The target is a copper/zinc superoxide dismutase domain protein from a viral metagenome. The binder, an antibody Fv, sits mainly on a long, highly charged loop near the target's C-terminus.

Target sequence: MGQAPSNIDIKEAVTVFSVSDTATNKGKISGVVIFKQYDDHVKVTMNLTGLKRNKKHGFHIHVNGDLREGCKSCCSHYNPTGNTHGGLRDENSHAGDLGNIEGDSKGECATSFTTGKFTVSEIVGRSLIIHEDEDDLGRGDEKDSETTGHSGARIACAIIGIVSENC

Starting Fv: VH: EVQLQQSGPELVKPGASVKMSCKASGYDSNIPYVHWVKQKPGQGLEWIGFIKSKYDRIKYNEKFKGKATLTSDKSSSTAYMELSSLTSKDSAVYYCARDDERALSMAYWGQGTTLTVSS VL: DVLMTQTPLSLPVSLGDQASISCRSSQSAEDDEGNNFLEWYLQKPGQSPKLLIYKGSNRLSGVPDRFSGSGSGTDFTLKISRVEAEDLGVYYCFQSWHKPYTFGGGTKLEIK

The predicted pose of the binder on its target:
């Protein structure tokens, strides 16, 4: 049996937010997010501009990398285990729940974190979404706290693309 | 199927307090979200608030803050509402209702507790 | 508070008629995902309210298919394609998106 694309062990992925993508980037967010596979975790590194100054934004991997209807066609949070919504470090959370990112006094975010909730191969081809509002981490008293964390509108979404050494 | 059984009717004097109960039973008798609703005779429905036993979250309609106190006892699958400083305007039927988790809507209702405040 | 305005207040019908009840919300009941947190309840005399429609258009299991909900945002409609005697009572819309959650004033469906 030949090696199918679904058997490729992908070690690195990237998401690019560009202000030229007006249908999928109402927040005018610019920069990159890099996902790098290690033995037992993924390191997520970002360098973003255009966030709200001194404000937190919900940050999630969504199931589909389908942008035909803007961010809406990305559907719900990536949730292979059937859990309710939580934060990055919560045992009961969606695999795609990455908590909040925060814009500094210039609206910039240059940070990294690690997670064991997925592999890079599992998330390639899906989408990364930045929300307008702070994620309540599933602990709020809103109807959507346990589904979306009451994170508000999807202000930027982009595909999680494959990174290869030989281009 | 979830069933909600409320405590019996109350006849009380102005200034008193009353605590009424709402016990869940049957299949899936968890009480994660219990709402309370007021209906005065011949009038419509008014939302009082809810209690979410996970994370001990309580939310009141501002109109009922200080009037109503919501609590729950997970071990007995019972939610409670206490009404204080009663006046004749508090005479009503009070319902408890539980969300269906998929619908996120009050799919299960108790039979109501009639409160009469009479001087 | 979100004001829920139902029309008509009273709806006299003959059995077998179509009935249509309107509910207007002073603020959108739609979340940022397109879900409309708008519900319809029927209260028969001497009984507790019963949920019929949730999220604007979804029938609760066991509700006859002659009931249908439609609309989005601020304007919602409940239709009954062929009214039966068991459908008589007071219908309430309810928004459960903005706190405090609020009911409409009710529509009494009654025989002419």
């Amino acid at each position: 049996m030949g090696q199918a694309p679904s058997n490729i062990d992908i070690k690195e992925a990237v998401t690019v937010f560009s202000v030229s993508d007006t249908a999928t980037n109402k927040g005018k967010i610019s920069g990159v997010v890099i996902f790098k596979q290690y033995d037992d975790h993924v390191k997520v590194t970002m360098n973003l501009t255009g966030l709200k100054r001194n404000k937190k934004h919900g940050f999630h991997i969504h199931v589909n990398g389908d942008l035909r209807e803007g961010c809406k066609s990305c559907c719900s949070h990536y949730n292979p285990t059937g859990n309710t919504h939580g934060g990055l470090r919560d045992e009961n959370s969606h695999a795609g729940d990455l908590g909040n990112i925060e814009g500094d006094s210039k609206g910039e975010c240059a940070t990294s974190f690690t997670t064991g909730k997925f592999t890079v191969s599992e998330i390639v081809g899906r989408s990364l979404i930045i929300h307008e509002d702070e994620d309540d981490l599933g602990r709020g008293d809103e109807k959507d706290s346990e589904t979306t964390g009451h994170s508000g509108a999807r202000i930027a979404c982009a595909i999680i693309g494959i990174v290869s050494e030989n281009c | 199927e979830v069933q909600l059984q409320q405590s019996g009717p109350e006849l009380v004097k102005p200034g008193a307090s009353v605590k009424m109960s709402c016990k869940a039973s049957g299949y899936d008798s968890n009480i994660p979200y219990v709402h309370w609703v007021k209906q005065k005779p011949g009038q419509g429905l008014e939302w009082i608030g809810f209690i979410k036993s996970k994370y001990d979250r309580i939310k009141y309609n501002e109109k009922f803050k200080g009037k109503a106190t919501l609590t729950s006892d997970k071990s007995s699958s019972t939610a409670y509402m206490e009404l204080s400083s009663l006046t004749s305007k508090d005479s009503a039927v009070y319902y408890c209702a539980r969300d269906d988790e998929r619908a996120l809507s009050m799919a299960y209702w108790g039979q109501g507790t009639t409160l009469t405040v009479s001087s | 508070d979100v004001l829920m305005t139902q029309t008509p207040l009273s709806l006299p019908v003959s059995l077998g008629d179509q009935a249509s009840i309107s509910c207007r919300s002073s603020q959108s009941a739609e979340d940022d995902e397109g879900n409309n947190f708008l519900e319809w309840y029927l209260q028969k005399p001497g009984q507790s309210p019963k949920l019929l429609i949730y999220k604007g258009s979804n029938r609760l299991s066991g509700v006859p298919d002659r009931f249908s909900g439609s609309g989005s945002g601020t304007d919602f409609t409940l239709k009954i394609s062929r009214v039966e005697a068991e459908d008589l009572g007071v219908y309430y819309c309810f928004q459960s998106w903005h706190k405090p959650y609020t009911f409409g004033g009710g529509t009494k469906l009654e025989i002419k």

The site centres on the stretch from Gly138 to Arg154, with Asn92 and the strand residue His131 alongside. Binder residues carry H: or L: for the heavy or light chain, numbered sequentially rather than by an antibody scheme, and target residues have no prefix. Every structure and every effect on binding here is computed, not measured. Each trial is compared with the parent sequence, meaning the best design up to that point.

Trial 1 combines H:Arg57Leu and L:Trp97Pro. The arginine, in CDR-H2, hydrogen-bonds to the Arg139 backbone, and the tryptophan, in CDR-L3, lies against Lys143, Asp144 and His150. The pair is predicted to impair binding. H:Leu57 settles against Gly140 and Asp141, but L:Pro97 only grazes Glu142, so losing the broad indole surface is the likelier cost.

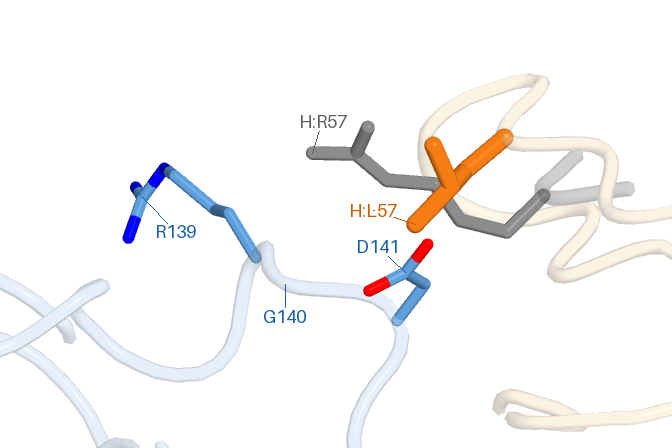
H:Arg57Leu beside Arg139, Gly140 and Asp141, with the old side chain gray, the new one orange and target residues blue. Only one of the repeated predictions is pictured each time, with dashes for its possible hydrogen bonds; the description keeps to bonds found in a majority of the models.

Trial 2 makes H:Tyr33Trp, H:Asp99Lys and H:Ser105Thr. The tyrosine skims Glu142, the serine skims Lys143, and the aspartate, in CDR-H3, forms a salt bridge with Lys143. This is a far poorer predicted binder, and no reliable pose emerges. Facing Lys143 with another lysine is the obvious suspect, though the other mutations may contribute.

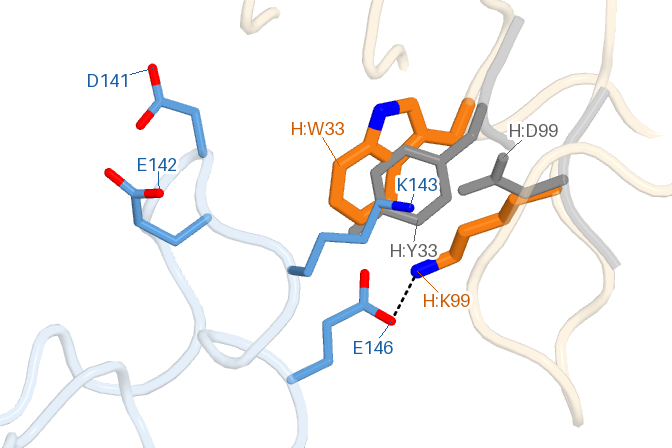
H:Tyr33Trp and H:Asp99Lys with Asp141, Glu142, Lys143 and Glu146.

Trial 3 changes residues around Lys143 with H:Ser105Trp, L:Phe37Asp and L:Ser96Tyr. The phenylalanine rests against the lysine, while both serines just reach it. Predicted binding weakens sharply, and the Fv cannot be placed with confidence. Bulky rings may crowd the lysine's space just as its existing aromatic support is removed.

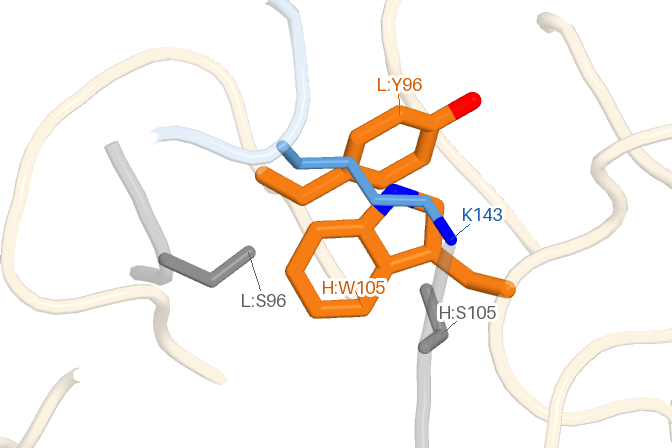
H:Ser105Trp and L:Ser96Tyr around Lys143.

Trial 4 pairs H:Glu101His with L:Asp31Asn. The glutamate has no stable target contact, and the aspartate, in CDR-L1, sits near the like-charged Asp144. The result is a better predicted binder and becomes the parent sequence. L:Asn31 hydrogen-bonds to Asp144, H:His101 brushes Thr84, and H:Lys52 gains hydrogen bonds to the Gly138 and Gly140 backbones. Replacing repulsion with a hydrogen bond from a similarly sized amide plausibly explains the gain, although neither mutation is tested alone.

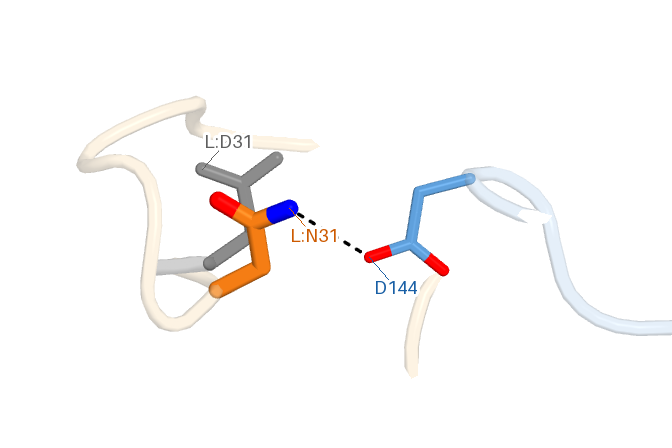
L:Asp31Asn next to Asp144.

Trial 5 introduces H:Ser29Phe, H:Asp99Glu and L:Ser96Gly. H:Ser29 makes no lasting contact, H:Asp99 pairs with Lys143, and L:Ser96 is at that lysine's edge. Together they are predicted to weaken binding. H:Phe29 finds no partner, and the L:Gly96 backbone hydrogen-bonds to Lys143, but H:Glu99 hardly meets the lysine. The new hydrogen bond may not repay the salt bridge lost in this combination.

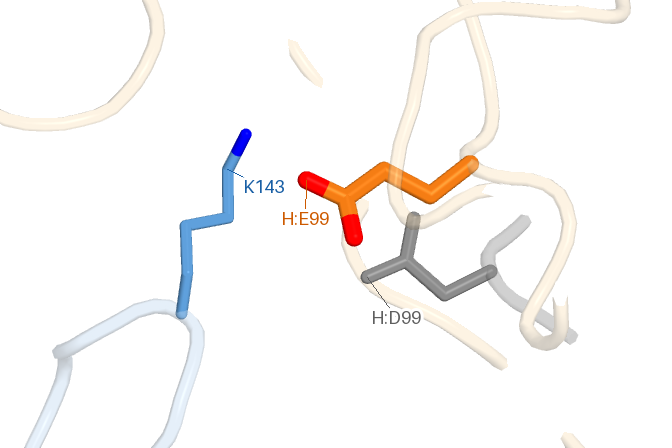
H:Asp99Glu next to Lys143.

Trial 6 tests H:Tyr55Gly and H:His101Asp, where the tyrosine leans on Arg139 and the histidine lightly touches Thr84. The variant is a much poorer predicted binder, with no dependable pose. Glycine offers no ring to support the arginine, and the added acid may be unwelcome near an already acidic loop.

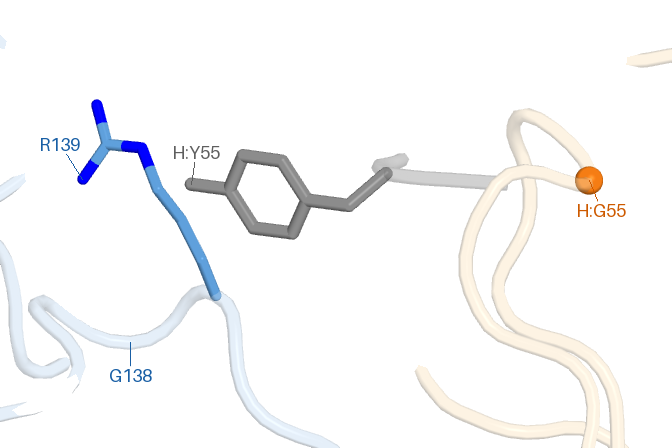
H:Tyr55Gly near Gly138 and Arg139, with the variant laid onto the earlier design's pose.

Trial 7 brings H:Arg57Ile, H:Asp99Glu and L:Asp32Ala. In the parent sequence, H:Arg57 now forms a salt bridge with Asp141, H:Asp99 forms one with Lys143, and L:Asp32 lies against Gly152 and Ala153. The set is predicted to improve binding, and all three mutations are carried forward. H:Ile57 packs against Arg139 and Asp141, L:Ala32 stays on Gly152, and this time H:Glu99 keeps the salt bridge, so its behaviour seems to depend on context. Nonpolar packing and the removal of an unpaired acid may both help, but the credit cannot be divided.

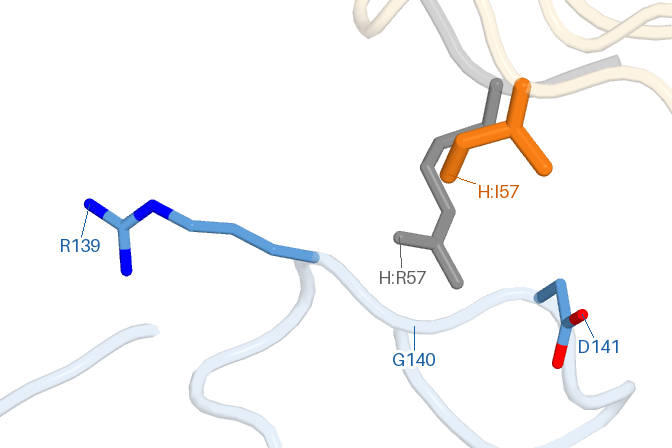
H:Arg57Ile with Arg139, Gly140 and Asp141.

Trial 8 makes L:Asn31Arg and L:Tyr101Glu, replacing the hydrogen-bond partner of Asp144 and a ring that flanks Lys143. Binding is predicted to be severely impaired, and the pose is uncertain. Both new charges look complementary on paper, but arginine may be too long here, and glutamate cannot cover a lysine's hydrocarbon stem as a ring does.

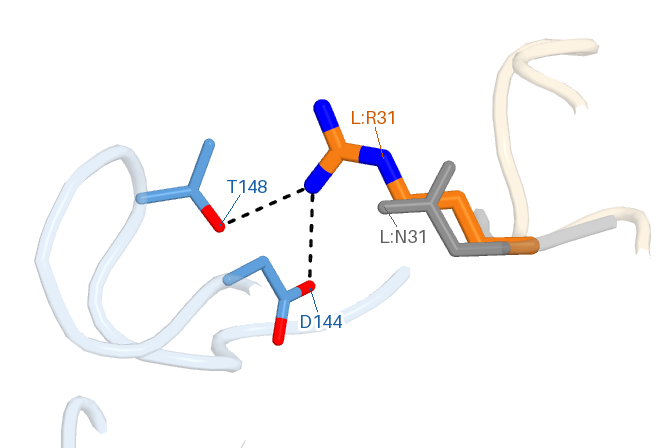
L:Asn31Arg near Asp144 and Thr148.

Trial 9 combines L:Ser96Gly, L:Lys99Tyr and L:Tyr101Phe in CDR-L3. The serine and tyrosine now both pack against Lys143, while L:Lys99 forms salt bridges with Asp141 and Glu142, lies along Asp141 and hydrogen-bonds to its backbone. This is a far poorer predicted binder. L:Phe101 still covers Lys143 and L:Gly96 hydrogen-bonds to it, but L:Tyr99 keeps only the backbone bond, and H:Phe50 leaves Asp141. Losing the positive charge beside the acidic pair probably dominates, despite a salt bridge gained between L:Glu39 and Lys143.

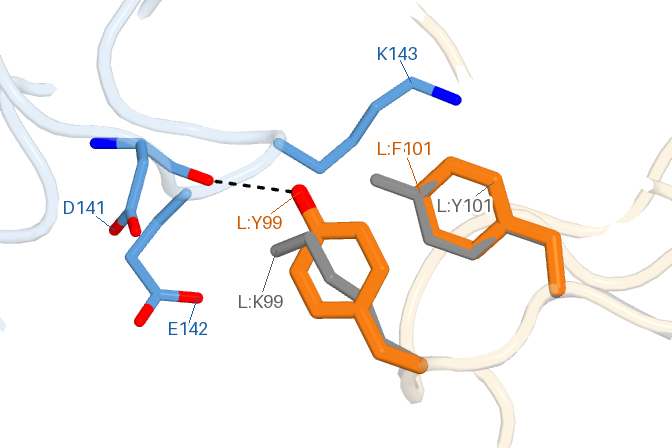
L:Lys99Tyr and L:Tyr101Phe with Asp141, Glu142 and Lys143, the old binder laid onto the new pose.

Trial 10 uses H:Leu104Ala and L:Tyr101Ser. Both original side chains press on Lys143, and the leucine also binds it through a backbone hydrogen bond. The changes are predicted to weaken binding. H:Ala104 retains that bond without the packing, L:Ser101 loses steady contact, and L:Lys99 loses its salt bridge with Asp141. Lys143 seems to need enclosing as well as polar partners.

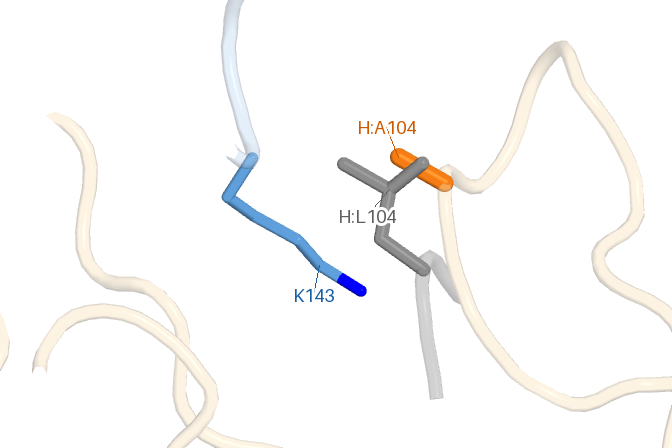
H:Leu104Ala next to Lys143.

Trial 11 makes H:Phe50Leu and L:Phe37Leu, whose rings rest on Asp141 and Lys143, respectively. Predicted binding is much weaker, with no trustworthy pose. Leucine is still hydrophobic, which suggests that a flat aromatic face matters at one or both positions.

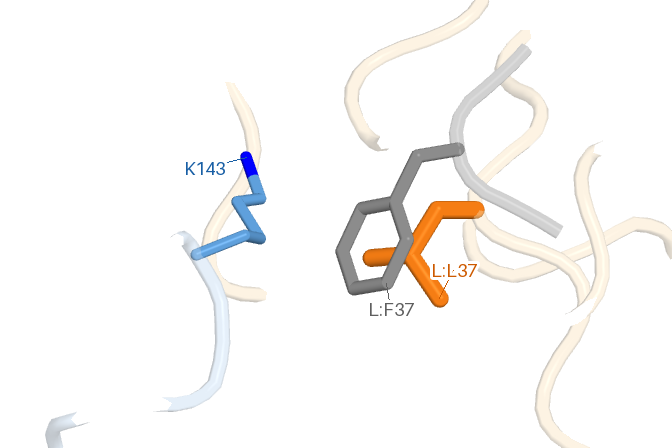
L:Phe37Leu next to Lys143.

Trial 12 applies H:Glu99Gln, L:Phe37Glu and L:Ser96Arg to the salt-bridge partner of Lys143 and to residues that pack around it. These are predicted to impair binding greatly, and the complex has no well-defined arrangement. Removing the established counter-charge and a ring while adding a bulky cation likely disrupts the lysine's pocket, even with a new acid nearby.

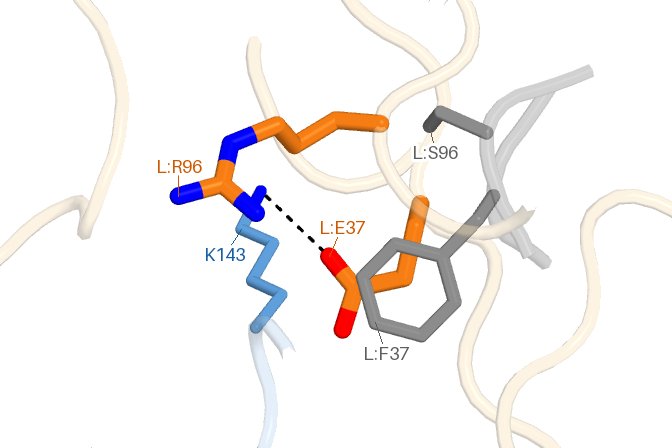
L:Phe37Glu and L:Ser96Arg around Lys143.

Trial 13 tries H:Ala103Leu and L:Glu30Gln, at positions without consistent target contact. Predicted binding is essentially unchanged, and the parent sequence stays. Neither new side chain engages the target, which probably explains the indifference.

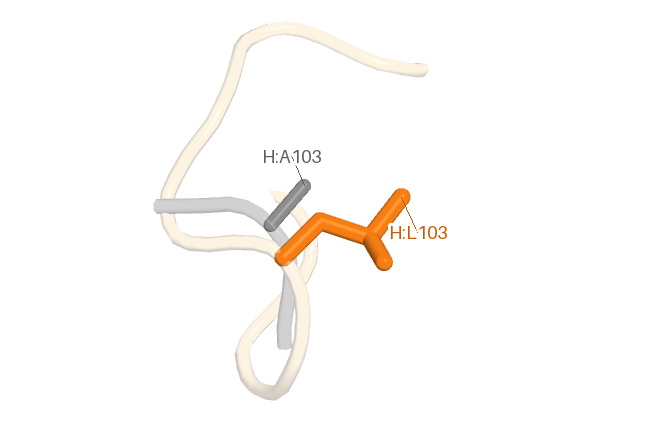
H:Ala103Leu, with no target residue close enough to be drawn.

Trial 14 groups H:Tyr55Phe, H:Ile57Phe and L:Ser96Pro. The tyrosine contacts Arg139, the isoleucine Arg139 and Asp141, and the serine Lys143. The outcome is a poorer predicted binder. H:Phe55 only grazes Gly138, and H:Phe57 trades Asp141 for Gly140 while staying on Arg139. L:Pro96 still meets Lys143, but L:Tyr101 no longer does, so the fit may be looser in both regions.

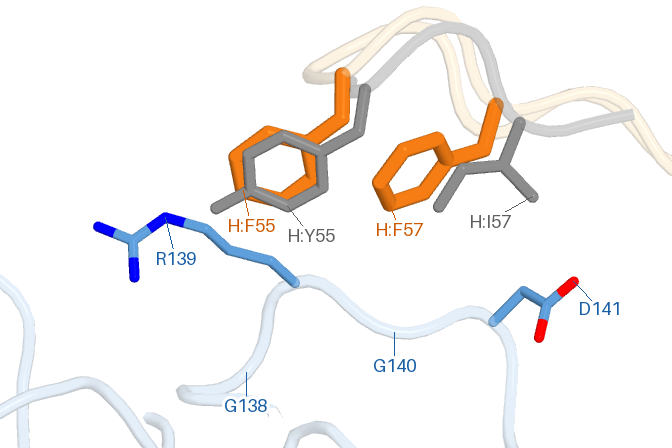
H:Ile57Phe and H:Tyr55Phe along Gly138, Arg139, Gly140 and Asp141.

Trial 15 makes H:Tyr55Asp, H:Leu104Phe and L:Tyr101Asn. H:Tyr55 supports Arg139, while the other two flank Lys143. The combination is predicted to weaken binding greatly. H:Phe104 keeps the backbone hydrogen bond but packs against Thr84, Glu146 and Thr147 instead, L:Asn101 disengages, and H:Asp55 ends up near the like-charged Glu146. Asp141 also loses its packing with H:Phe50 and H:Ile57 and its salt bridge with L:Lys99. New peripheral contacts apparently cannot offset repulsion and a loosened centre.

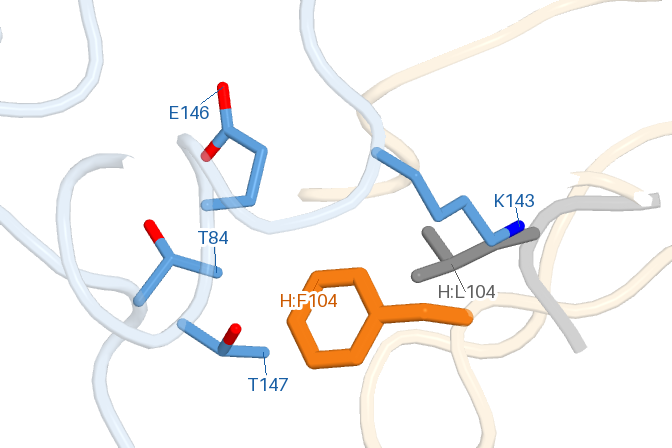
H:Leu104Phe with Thr84, Lys143, Glu146 and Thr147.

Trial 16 pairs H:Lys52Asn with H:Ile57Val. The lysine hydrogen-bonds to the Gly140 backbone and lies against Glu146 in a salt bridge, and the isoleucine spans Arg139 and Asp141. This variant is a poorer predicted binder. H:Asn52 makes no stable contact and H:Val57 touches only Asp141, suggesting that reach matters here, along with the lysine's charge.

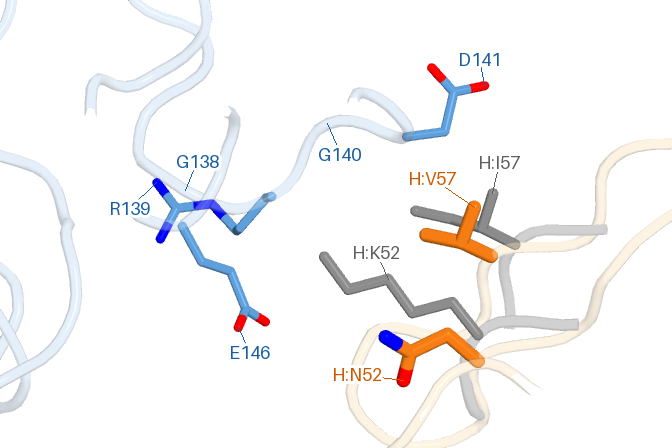
H:Ile57Val and H:Lys52Asn near Gly138, Arg139, Gly140, Asp141 and Glu146.

Trial 17 tests H:Lys59His and H:Ser105Ala. The lysine forms a salt bridge with Asp141, and the serine is marginally in touch with Lys143. Predicted binding stays about level, so neither mutation is kept. H:His59 hydrogen-bonds to Asp141, perhaps an adequate substitute, and H:Ala105 has no steady contact. H:Lys52 also loses its salt bridge with Glu146, and the contacts do not explain why that costs so little.

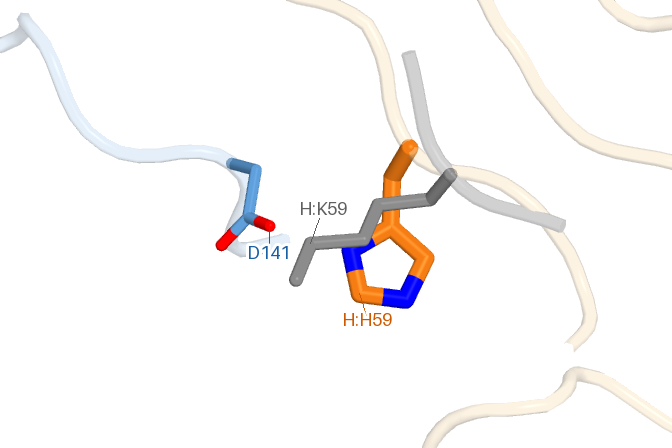
H:Lys59His next to Asp141.

The best design overall is the parent sequence from trial 7, carrying H:Arg57Ile, H:Asp99Glu, H:Glu101His, L:Asp31Asn and L:Asp32Ala. It is a far better predicted binder than the start, although its modelled interface is only moderately confident.

Final Fv: VH: EVQLQQSGPELVKPGASVKMSCKASGYDSNIPYVHWVKQKPGQGLEWIGFIKSKYDIIKYNEKFKGKATLTSDKSSSTAYMELSSLTSKDSAVYYCAREDHRALSMAYWGQGTTLTVSS VL: DVLMTQTPLSLPVSLGDQASISCRSSQSAENAEGNNFLEWYLQKPGQSPKLLIYKGSNRLSGVPDRFSGSGSGTDFTLKISRVEAEDLGVYYCFQSWHKPYTFGGGTKLEIK

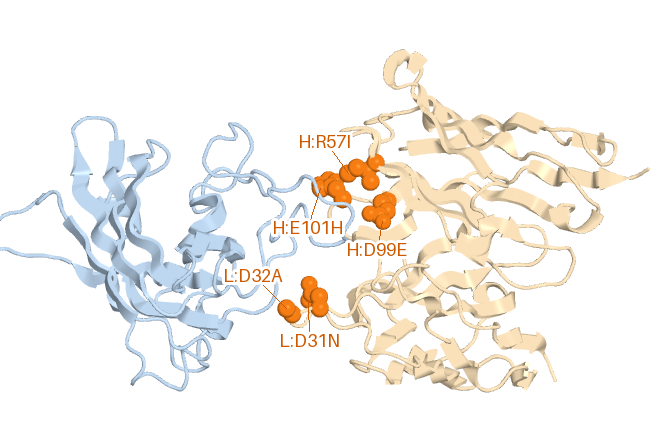
The whole final complex, with the target pale blue, the binder pale orange and side chains that differ from the start as orange spheres.

Since every trial changes several residues, the preferences at single positions are inferences. Above all, the predictions favor a fitted pocket for Lys143: an acid at H:99, aromatic rings at L:37, L:97 and L:101, leucine at H:104, and small residues at L:96 and H:105, with serine retained at both.

Around that pocket, they favor lysine at L:99 for Asp141 and Glu142, lysine at H:52 for Gly140 and Glu146, and lysine or histidine at H:59 for Asp141. H:Phe50, H:Tyr55 and H:Ile57 supply the packing on Arg139 and Asp141. In CDR-L1, a neutral amide at L:31 suits Asp144, alanine at L:32 fits against Gly152, and L:Glu33 pairs with Arg154.

The changes to avoid are acids next to Asp144 or Glu146, positive charge or extra bulk inside the Lys143 pocket, and smaller or charged replacements for the aromatic rings. Charged as this loop is, the predictions favor complementary charges only where the close packing around them is preserved.